Side-chain swaps in a minibinder for an AIG2-like family protein

The target was an AIG2-like family protein, or possibly one domain of it.

Target sequence: MPLYAAYGSNMDPAQMMQRAPHSPMAGTGWLEGWRLTFGGEDIGWEGALATIVEAPGSRVFVVLYDVLPQDEARLDRWEGGELGMHNKIRLRVQTLEGSVLAWLYVLDAYEGGLPSARYLGALADAAEAASAPADYVEALRTRPCTGITP

Starting binder sequence: GRERELLSEEEFVERIREFLRENPDDPRARRFVENIIRLLEVVVRQFPPGDPDRNRFEVRLDPRRYGSAEVVYDDAEELIRRLRELLR

Modelled complex:
């Protein structure tokens, strides 16, 4: 079965443990030819949500998990339970040990809009927790965003 | 359902047709199917002819229900055309 590749908050192994406790981390890798972006600003209460789009020459850091079927159902509820905002796609992820087939959630919305500063910071913290390269983490922290409104 | 259903192309097309019939005035239902088409177009670009991963696609059949199905087909481009027909 293909691995789950996380590029959002599930990059943080501690958060993933809470959401999918029987789904061990199986490494990290890169989704070559894609870029991390944001969309669905009309859906989220804190701005646009993370997604990926094809972009030659770019790459997205991912954390790989060996997700058990029971935990996949839990992840599906967490990712898609509110508004059906995500679909799945299978892509090849490049790892130090070669190319692996993985599945990823992709937002069921067009690219556009800005994430909240809080959400963007949480994404950067998750990438850092997963030992993403420091420049990748810094690039996340410095992306355009909106402020948090009280 | 925690287990992934395996669907033939015909079963999948009929499931999408039924979904659209049950949600005729919901723009989110139309958008859901349009996004499936976009993701199938990604599959065609990412997996060349002859790669078995070009002829299979994991998909959610209903955005309000948890779980997914595996769809197997002979011609991804024909499947895309069939789905577009349902949106007319």
């Amino acid at each position: 079965m293909p691995l789950y590749a996380a590029y959002g908050s599930n990059m943080d192994p501690a958060q993933m443990m809470q959401r999918a406790p029987h789904s061990p981390m199986a490494g990290t890798g890169w989704l070559e030819g894609w870029r991390l972006t944001f969309g669905g600003e009309d859906i989220g209460w804190e701005g646009a949500l993370a997604t990926i789009v094809e972009a030659p020459g770019s790459r997205v850091f991912v954390v790989l998990y060996d997700v058990l079927p029971q935990d996949e159902a839990r992840l599906d509820r967490w990712e898609g339970g509110e508004l059906g905002m995500h679909n799945k796609i299978r892509l090849r992820v490049q790892t130090l040990e070669g190319s692996v087939l993985a599945w990823l959630y992709v937002l069921d919305a067009y690219e556009g809009g800005l994430p909240s500063a809080r959400y963007l910071g949480a994404l950067a913290d998750a990438a850092e927790a997963a030992s993403a390269p420091a420049d990748y983490v810094e690039a996340l922290r410095t992306r355009p965003c909106t402020g948090i409104t009280p | 359902g925690r287990e992934r259903e395996l669907l033939s192309e015909e079963e999948f097309v009929e499931r999408i047709r039924e979904f659209l019939r049950e949600n005729p005035d919901d723009p989110r239902a139309r958008r859901f199917v349009e996004n499936i088409i976009r993701l199938l177009e990604v599959v065609v670009r990412q997996f060349p002819p002859g790669d078995p991963d070009r002829n299979r696609f994991e998909v959610r059949l209903d955005p309000r229900r948890y779980g997914s199905a595996e769809v197997v087909y002979d011609d991804a481009e024909e499947l895309i055309r069939r789905l577009r027909e349902l949106l007319r």

All structures and changes in binding described here were computed by a model, not measured.

The first variant combined p.Phe47Arg, p.Asp53Gly and p.Ser68Asp, and its predicted binding was far weaker than that of the starting design. In the binder's loops, Phe47 had rested against target Arg92 and Leu101, Asp53 had formed a salt bridge with Arg92, and Ser68 had made no lasting contact. The variant could not be placed reliably on the target. Adding a positive charge beside Arg92 while removing its acidic partner was a plausible cause. The starting sequence remained the working design.

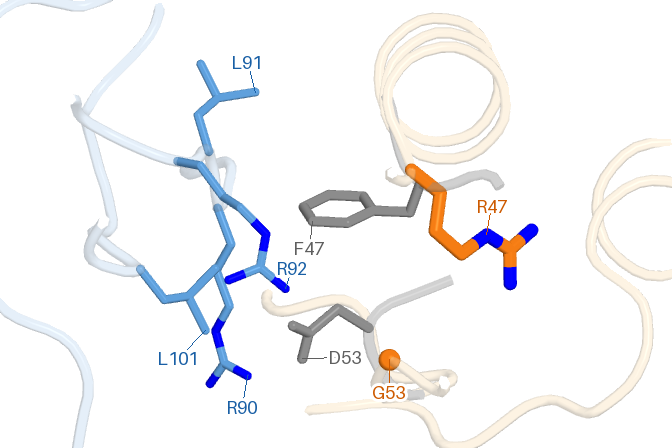
Binder p.Phe47Arg and p.Asp53Gly overlaid on the earlier pose near target Arg92 and Leu101, with old side chains gray, new ones orange and target residues blue. Throughout, dashed lines are the polar contacts of just the one model drawn; the text follows the consensus of the predictions, so the two can differ.

With p.Arg38Thr, p.Asp51Glu and p.Gly67Ala, the binder was much less likely to bind, by the model. Binder Glu51 kept the loop's salt bridge to target Arg92, but binder Asp53 lost its own, and Glu58 lost one to target Arg90. Faint contacts at binder positions 38 and 67 also disappeared. New contacts with target Asp108 and Tyr110 apparently did not compensate, and no single swap could be blamed.

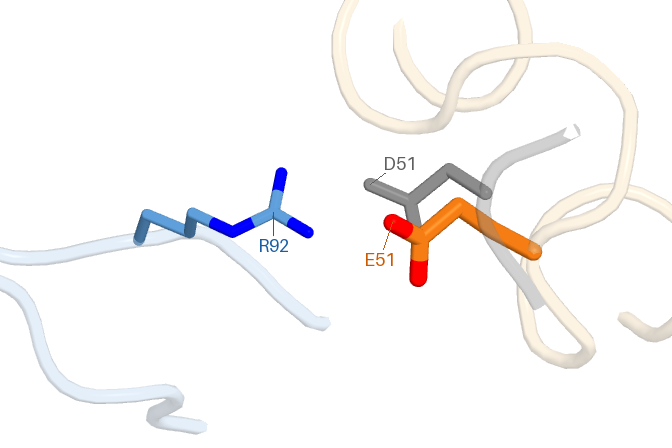
Binder p.Asp51Glu beside target Arg92.

Predicted binding was essentially unchanged by p.Phe32Tyr. Either ring, on the binder's second helix, only grazed target Asn87 and Asp108, so the added hydroxyl probably had little to engage. Binder Arg31 gained packing against target Tyr110, but the swap was not kept.

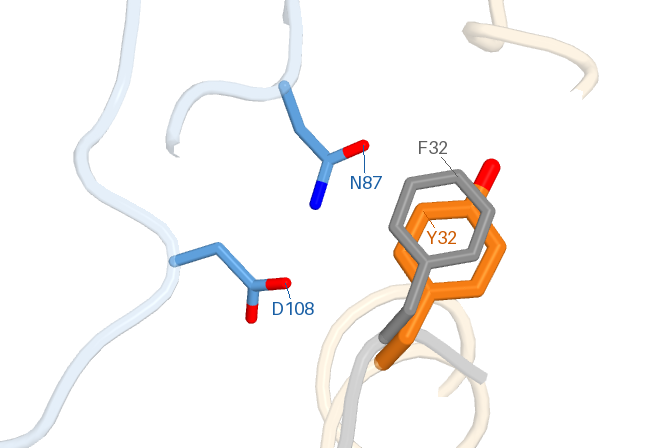
Binder p.Phe32Tyr near target Asn87 and Asp108.

The swap p.Phe47Tyr weakened predicted binding. The new tyrosine still lay against target Arg92 and added a hydrogen bond to the backbone of Arg90, but neither it nor binder Asp53 now packed against target Leu101. This suggested that nonpolar contact with the leucine was worth more than the extra hydrogen bond.

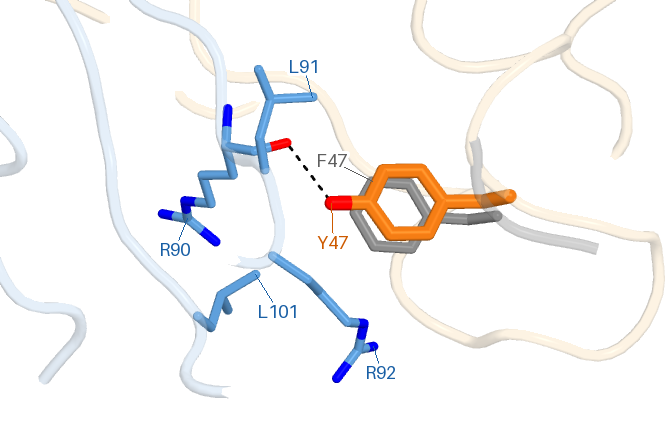
Binder p.Phe47Tyr among target Arg90, Leu91, Arg92 and Leu101.

A variant carrying p.Tyr66Gln was about as likely to bind as the working design, by the model. The binder's loop tyrosine had leaned on target Asp76 and Arg77, whereas glutamine touched only Arg77. The aromatic ring therefore seemed dispensable, although the working design stayed as it was.

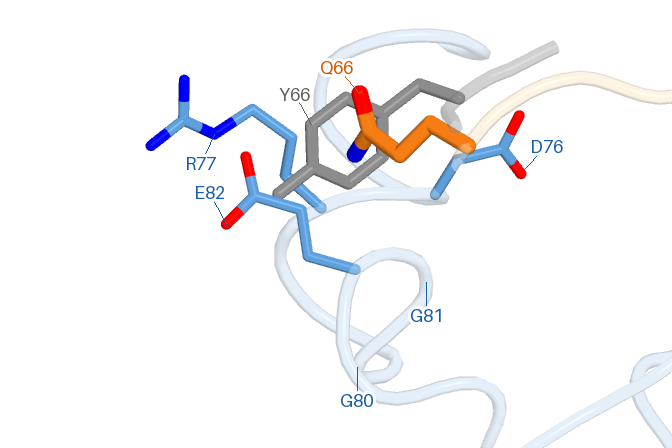
Binder p.Tyr66Gln near target Asp76 and Arg77.

Together, p.Phe32Ile, p.Leu39Ile and p.Glu58Arg made predicted binding far weaker. No dependable complex emerged. Binder Phe32 had been peripheral, Leu39 had nestled against target Asn87 and Ile89, and Glu58, on the second strand, had paired with target Lys88 and Arg90. An arginine could have been repelled by that basic pair, although the two isoleucines may also have contributed.

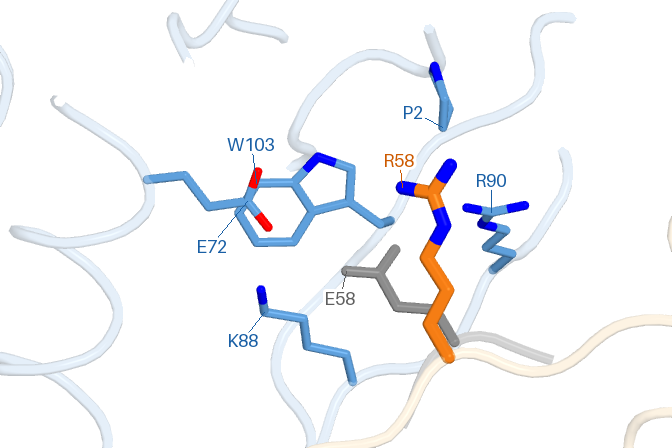
Binder p.Glu58Arg overlaid on the earlier pose near target Glu72, Lys88 and Arg90.

With p.Tyr66Pro, predicted binding was stronger. Proline kept the contact with target Arg77 and exchanged Asp76 for Ala73, while binder Arg60 gained packing against target Asn87. Because proline restricts backbone rotation, it may have held the loop in a useful shape that neither tyrosine nor glutamine enforced. This variant became the working design.

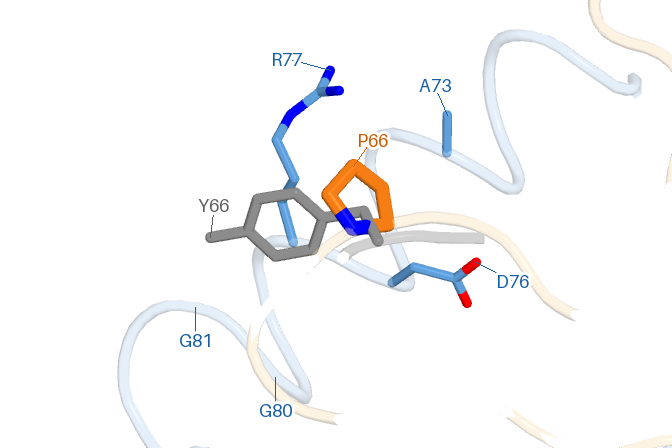
Binder p.Tyr66Pro near target Ala73, Asp76 and Arg77.

The combination of p.Arg31Ile, p.Arg45Tyr and p.Arg64Leu was far less likely to bind, by the model, than the Pro66 working design. Its position on the target was uncertain. Of the three binder arginines, Arg31 had skimmed target Asp108 to Tyr110, Arg64 had no consistent partner, and Arg45, on the second helix, had formed a salt bridge with target Glu54. That bridge was the most obvious loss, though it was not tested separately.

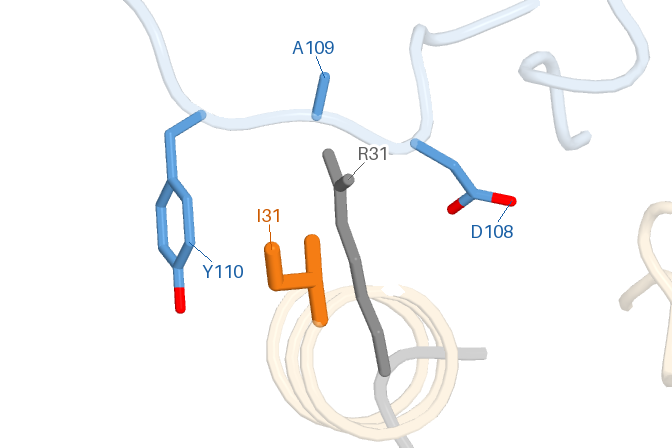
Binder p.Arg31Ile near target Asp108, Ala109 and Tyr110.

Predicted binding was much weaker after p.Leu39Val, p.Arg45Gln and p.Glu58Lys. The model found no convincing arrangement of the two chains. Valine shortened a binder side chain that had reached target Asn87 and Val106, glutamine removed the charge facing target Glu54, and lysine brought a positive charge toward target Lys88 and Arg90. Any of these could have mattered.

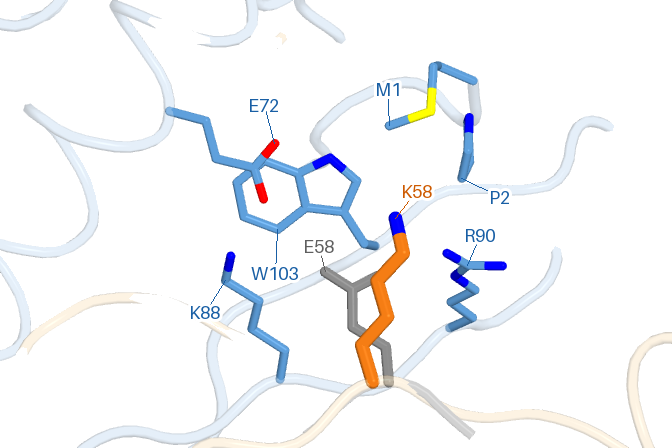
Binder p.Glu58Lys overlaid on the earlier pose near target Glu72, Lys88 and Arg90.

On its own, p.Ile36Trp greatly weakened predicted binding. Both residues only brushed target Asn87 from the binder's second helix, so direct contacts did not explain the result. Elsewhere, binder Gln46 lost its packing with target Trp34, and binder Glu58 disengaged from target Arg90. The bulky indole may have disturbed how the helix sat within the binder.

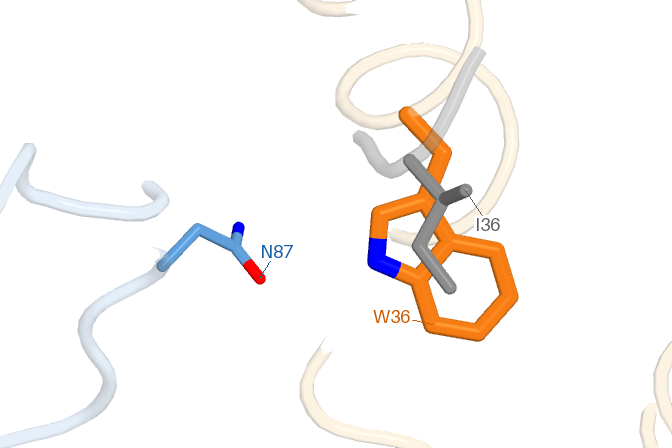
Binder p.Ile36Trp beside target Asn87.

Introducing p.Arg45Val, p.Asp53Val and p.Glu58Tyr left the binder far less likely to bind, by the model. No trustworthy pose was obtained. The three original residues had formed salt bridges with target Glu54, Arg92, and the Lys88 and Arg90 pair, respectively. Neutralizing all three probably removed too much charge complementarity, but revealed little about any one replacement.

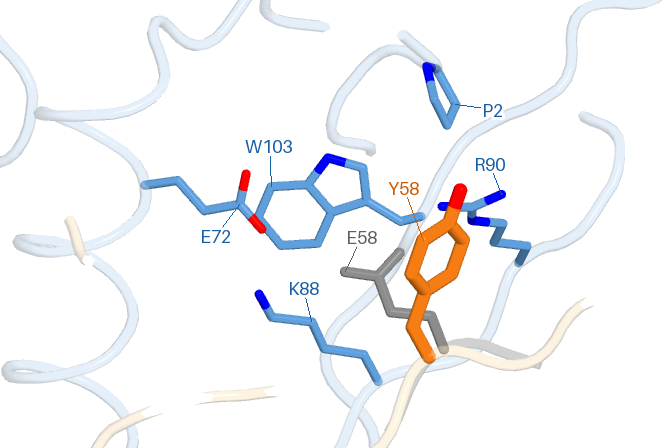
Binder p.Glu58Tyr overlaid on the earlier pose near target Lys88, Arg90 and Trp103.

For p.Phe47Glu, predicted binding was far weaker. In the working design, the binder's phenyl ring had lain against target Arg90, Arg92 and Leu101, and with glutamate the complex could not be modelled with confidence. Although an acid might seem suited to two arginines, this site appeared to prefer a nonpolar face, consistent with the earlier tyrosine result.

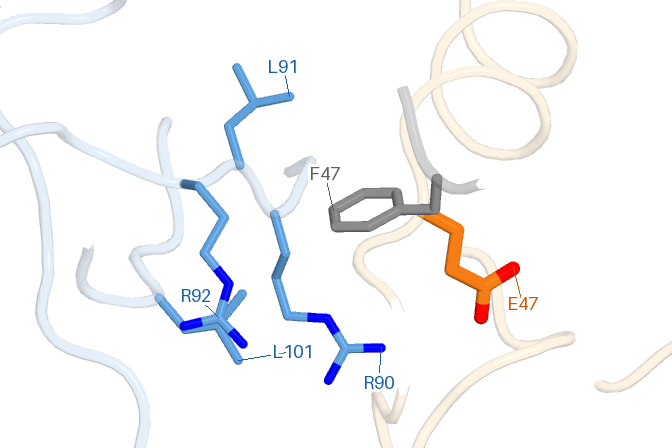
Binder p.Phe47Glu among target Arg90, Leu91, Arg92 and Leu101.

The charge reversal p.Arg60Glu made binding much less likely, by the model. From its binder loop, Arg60 had hydrogen-bonded to the backbones of target Asp76 and His86 and had also engaged Asn87. Glutamate lost these contacts and sat close to the like charge of Asp76, while binder Gln46 and Asp53 lost contacts farther away. The site seemed to suit a hydrogen-bond donor rather than an acid.

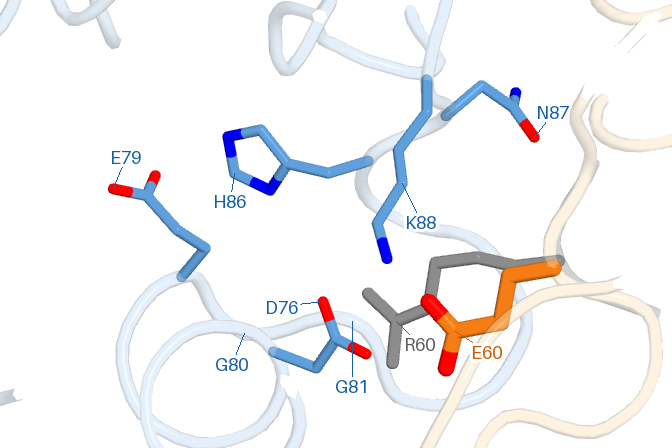
Binder p.Arg60Glu near target Asp76, His86 and Asn87.

The variant with p.Asn35Lys had much weaker predicted binding. Binder Asn35, on the second helix, had hydrogen-bonded to both the side chain and backbone of target Asp108. Lysine formed no salt bridge there and bonded to the backbone of target Leu107 instead. Binder Glu58 and Arg60 also lost their links to target Arg90 and His86, respectively. A short amide apparently fitted better than a long, oppositely charged chain.

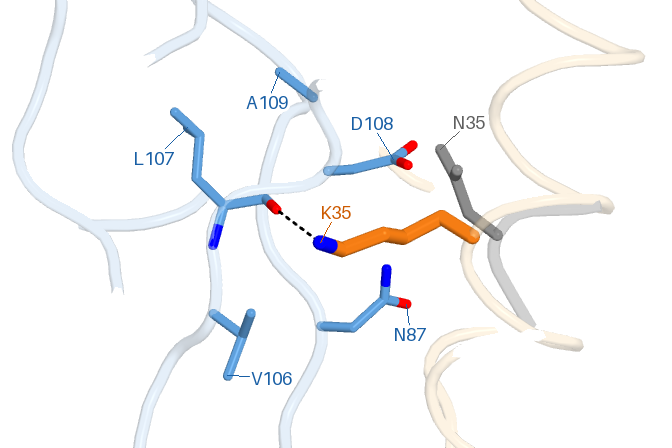
Binder p.Asn35Lys near target Leu107 and Asp108.

When p.Val42Glu, p.Glu58Arg and p.Val59Ile were combined, predicted binding became far weaker. The resulting pose was unreliable. Binder Val42, on the second helix, had fitted against target Trp34, Glu54 and Ile89, an unpromising setting for an acid, while binder Val59 had scarcely reached target Asn87. Arginine at position 58 again faced basic target residues, so more than one explanation was possible.

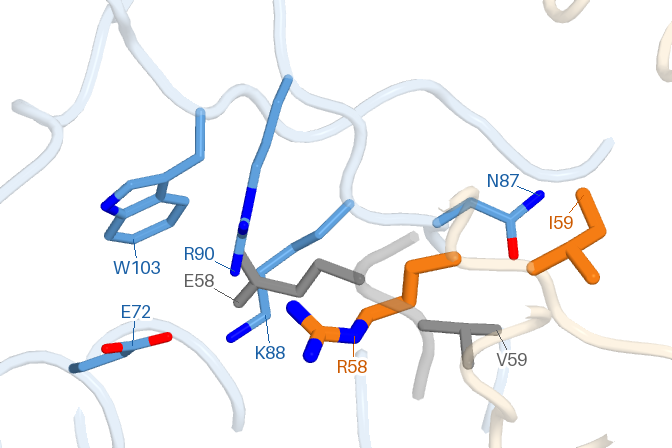
Binder p.Glu58Arg and p.Val59Ile near target Asn87, Lys88 and Arg90.

Tested alone, p.Glu58Arg was far less likely to bind, by the model. It too gave no credible complex. Binder Glu58 had lain near the like-charged target Glu72, but any benefit of reversing that charge was probably outweighed by repulsion from target Lys88 and Arg90. This swap could by itself have accounted for the outcomes of both earlier combinations containing it.

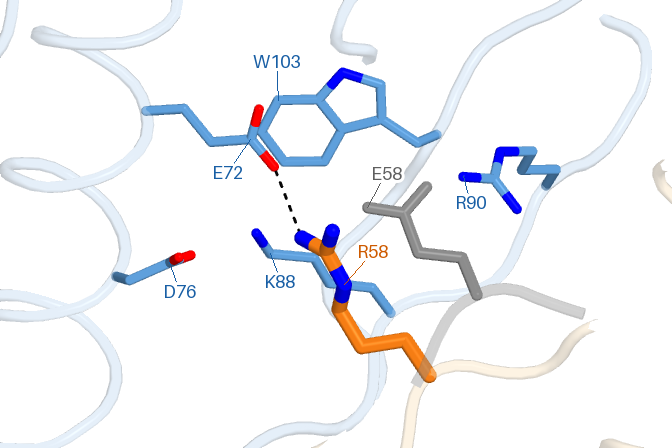
Binder p.Glu58Arg near target Glu72, Lys88 and Arg90.

A variant with p.Arg31His, p.Glu58Trp and p.Arg65Ile gave stronger predicted binding. Binder Trp58 gave up the glutamate's salt bridges and its unfavorable proximity to target Glu72, and spread across target Pro2, Lys88, Arg90 and Trp103. Binder His31 packed against target Tyr110, which arginine had only skimmed, and position 65 still had no regular partner. The pose shifted: binder Asp53 and Arg56 gained backbone hydrogen bonds with target Arg90, and Asp53 added a salt bridge to it, while binder Leu39 left target Val106 and Arg60 left target Asn87. The broad indole contact was a plausible contributor, but none of the swaps was isolated. All three entered the working design.

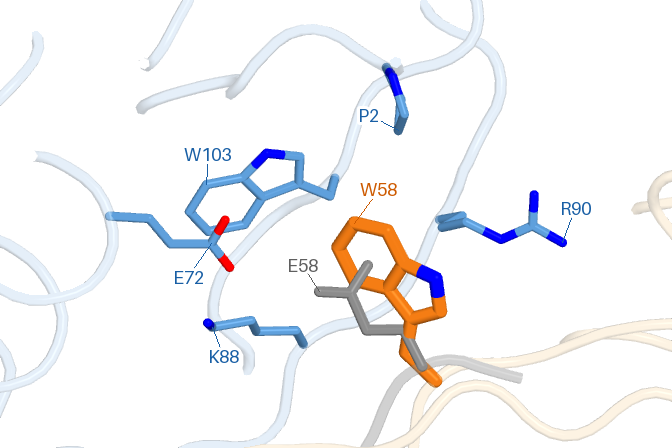
Binder p.Glu58Trp among target Pro2, Glu72, Lys88, Arg90 and Trp103.

That variant was the best overall. It carried p.Arg31His, p.Glu58Trp, p.Arg65Ile and p.Tyr66Pro, had a confidently modelled interface, and was far more likely to bind than the starting design, by the model.

Final binder sequence: GRERELLSEEEFVERIREFLRENPDDPRARHFVENIIRLLEVVVRQFPPGDPDRNRFWVRLDPRIPGSAEVVYDDAEELIRRLRELLR

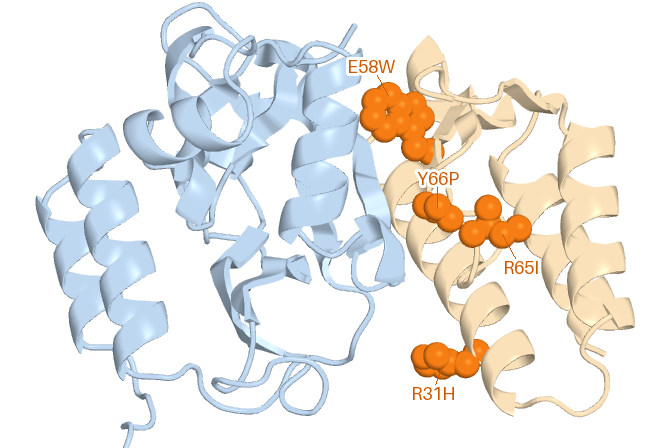
The final complex, with the target pale blue, the binder pale orange and side chains differing from the start as orange spheres.

Overall, the predictions favored a binder that covered the target strand around Lys88, Arg90 and Arg92 with both rings and acids. Binder position 47 suited phenylalanine against target Leu101, with Asp51 and Asp53 pairing with the neighboring target arginines. Position 58 accepted glutamate or, in the best combination, tryptophan. Along the binder's second helix, the favored design had an aromatic His31 against target Tyr110, a short amide at 35 for Asp108, nonpolar Leu39 and Val42 against Asn87 and Trp34, and Arg45 and Gln46 facing Glu54. Proline was preferred at binder position 66. The predictions argued against arginine at 58, glutamate or tyrosine at 47, an acid at 60, lysine at 35 and tryptophan at 36.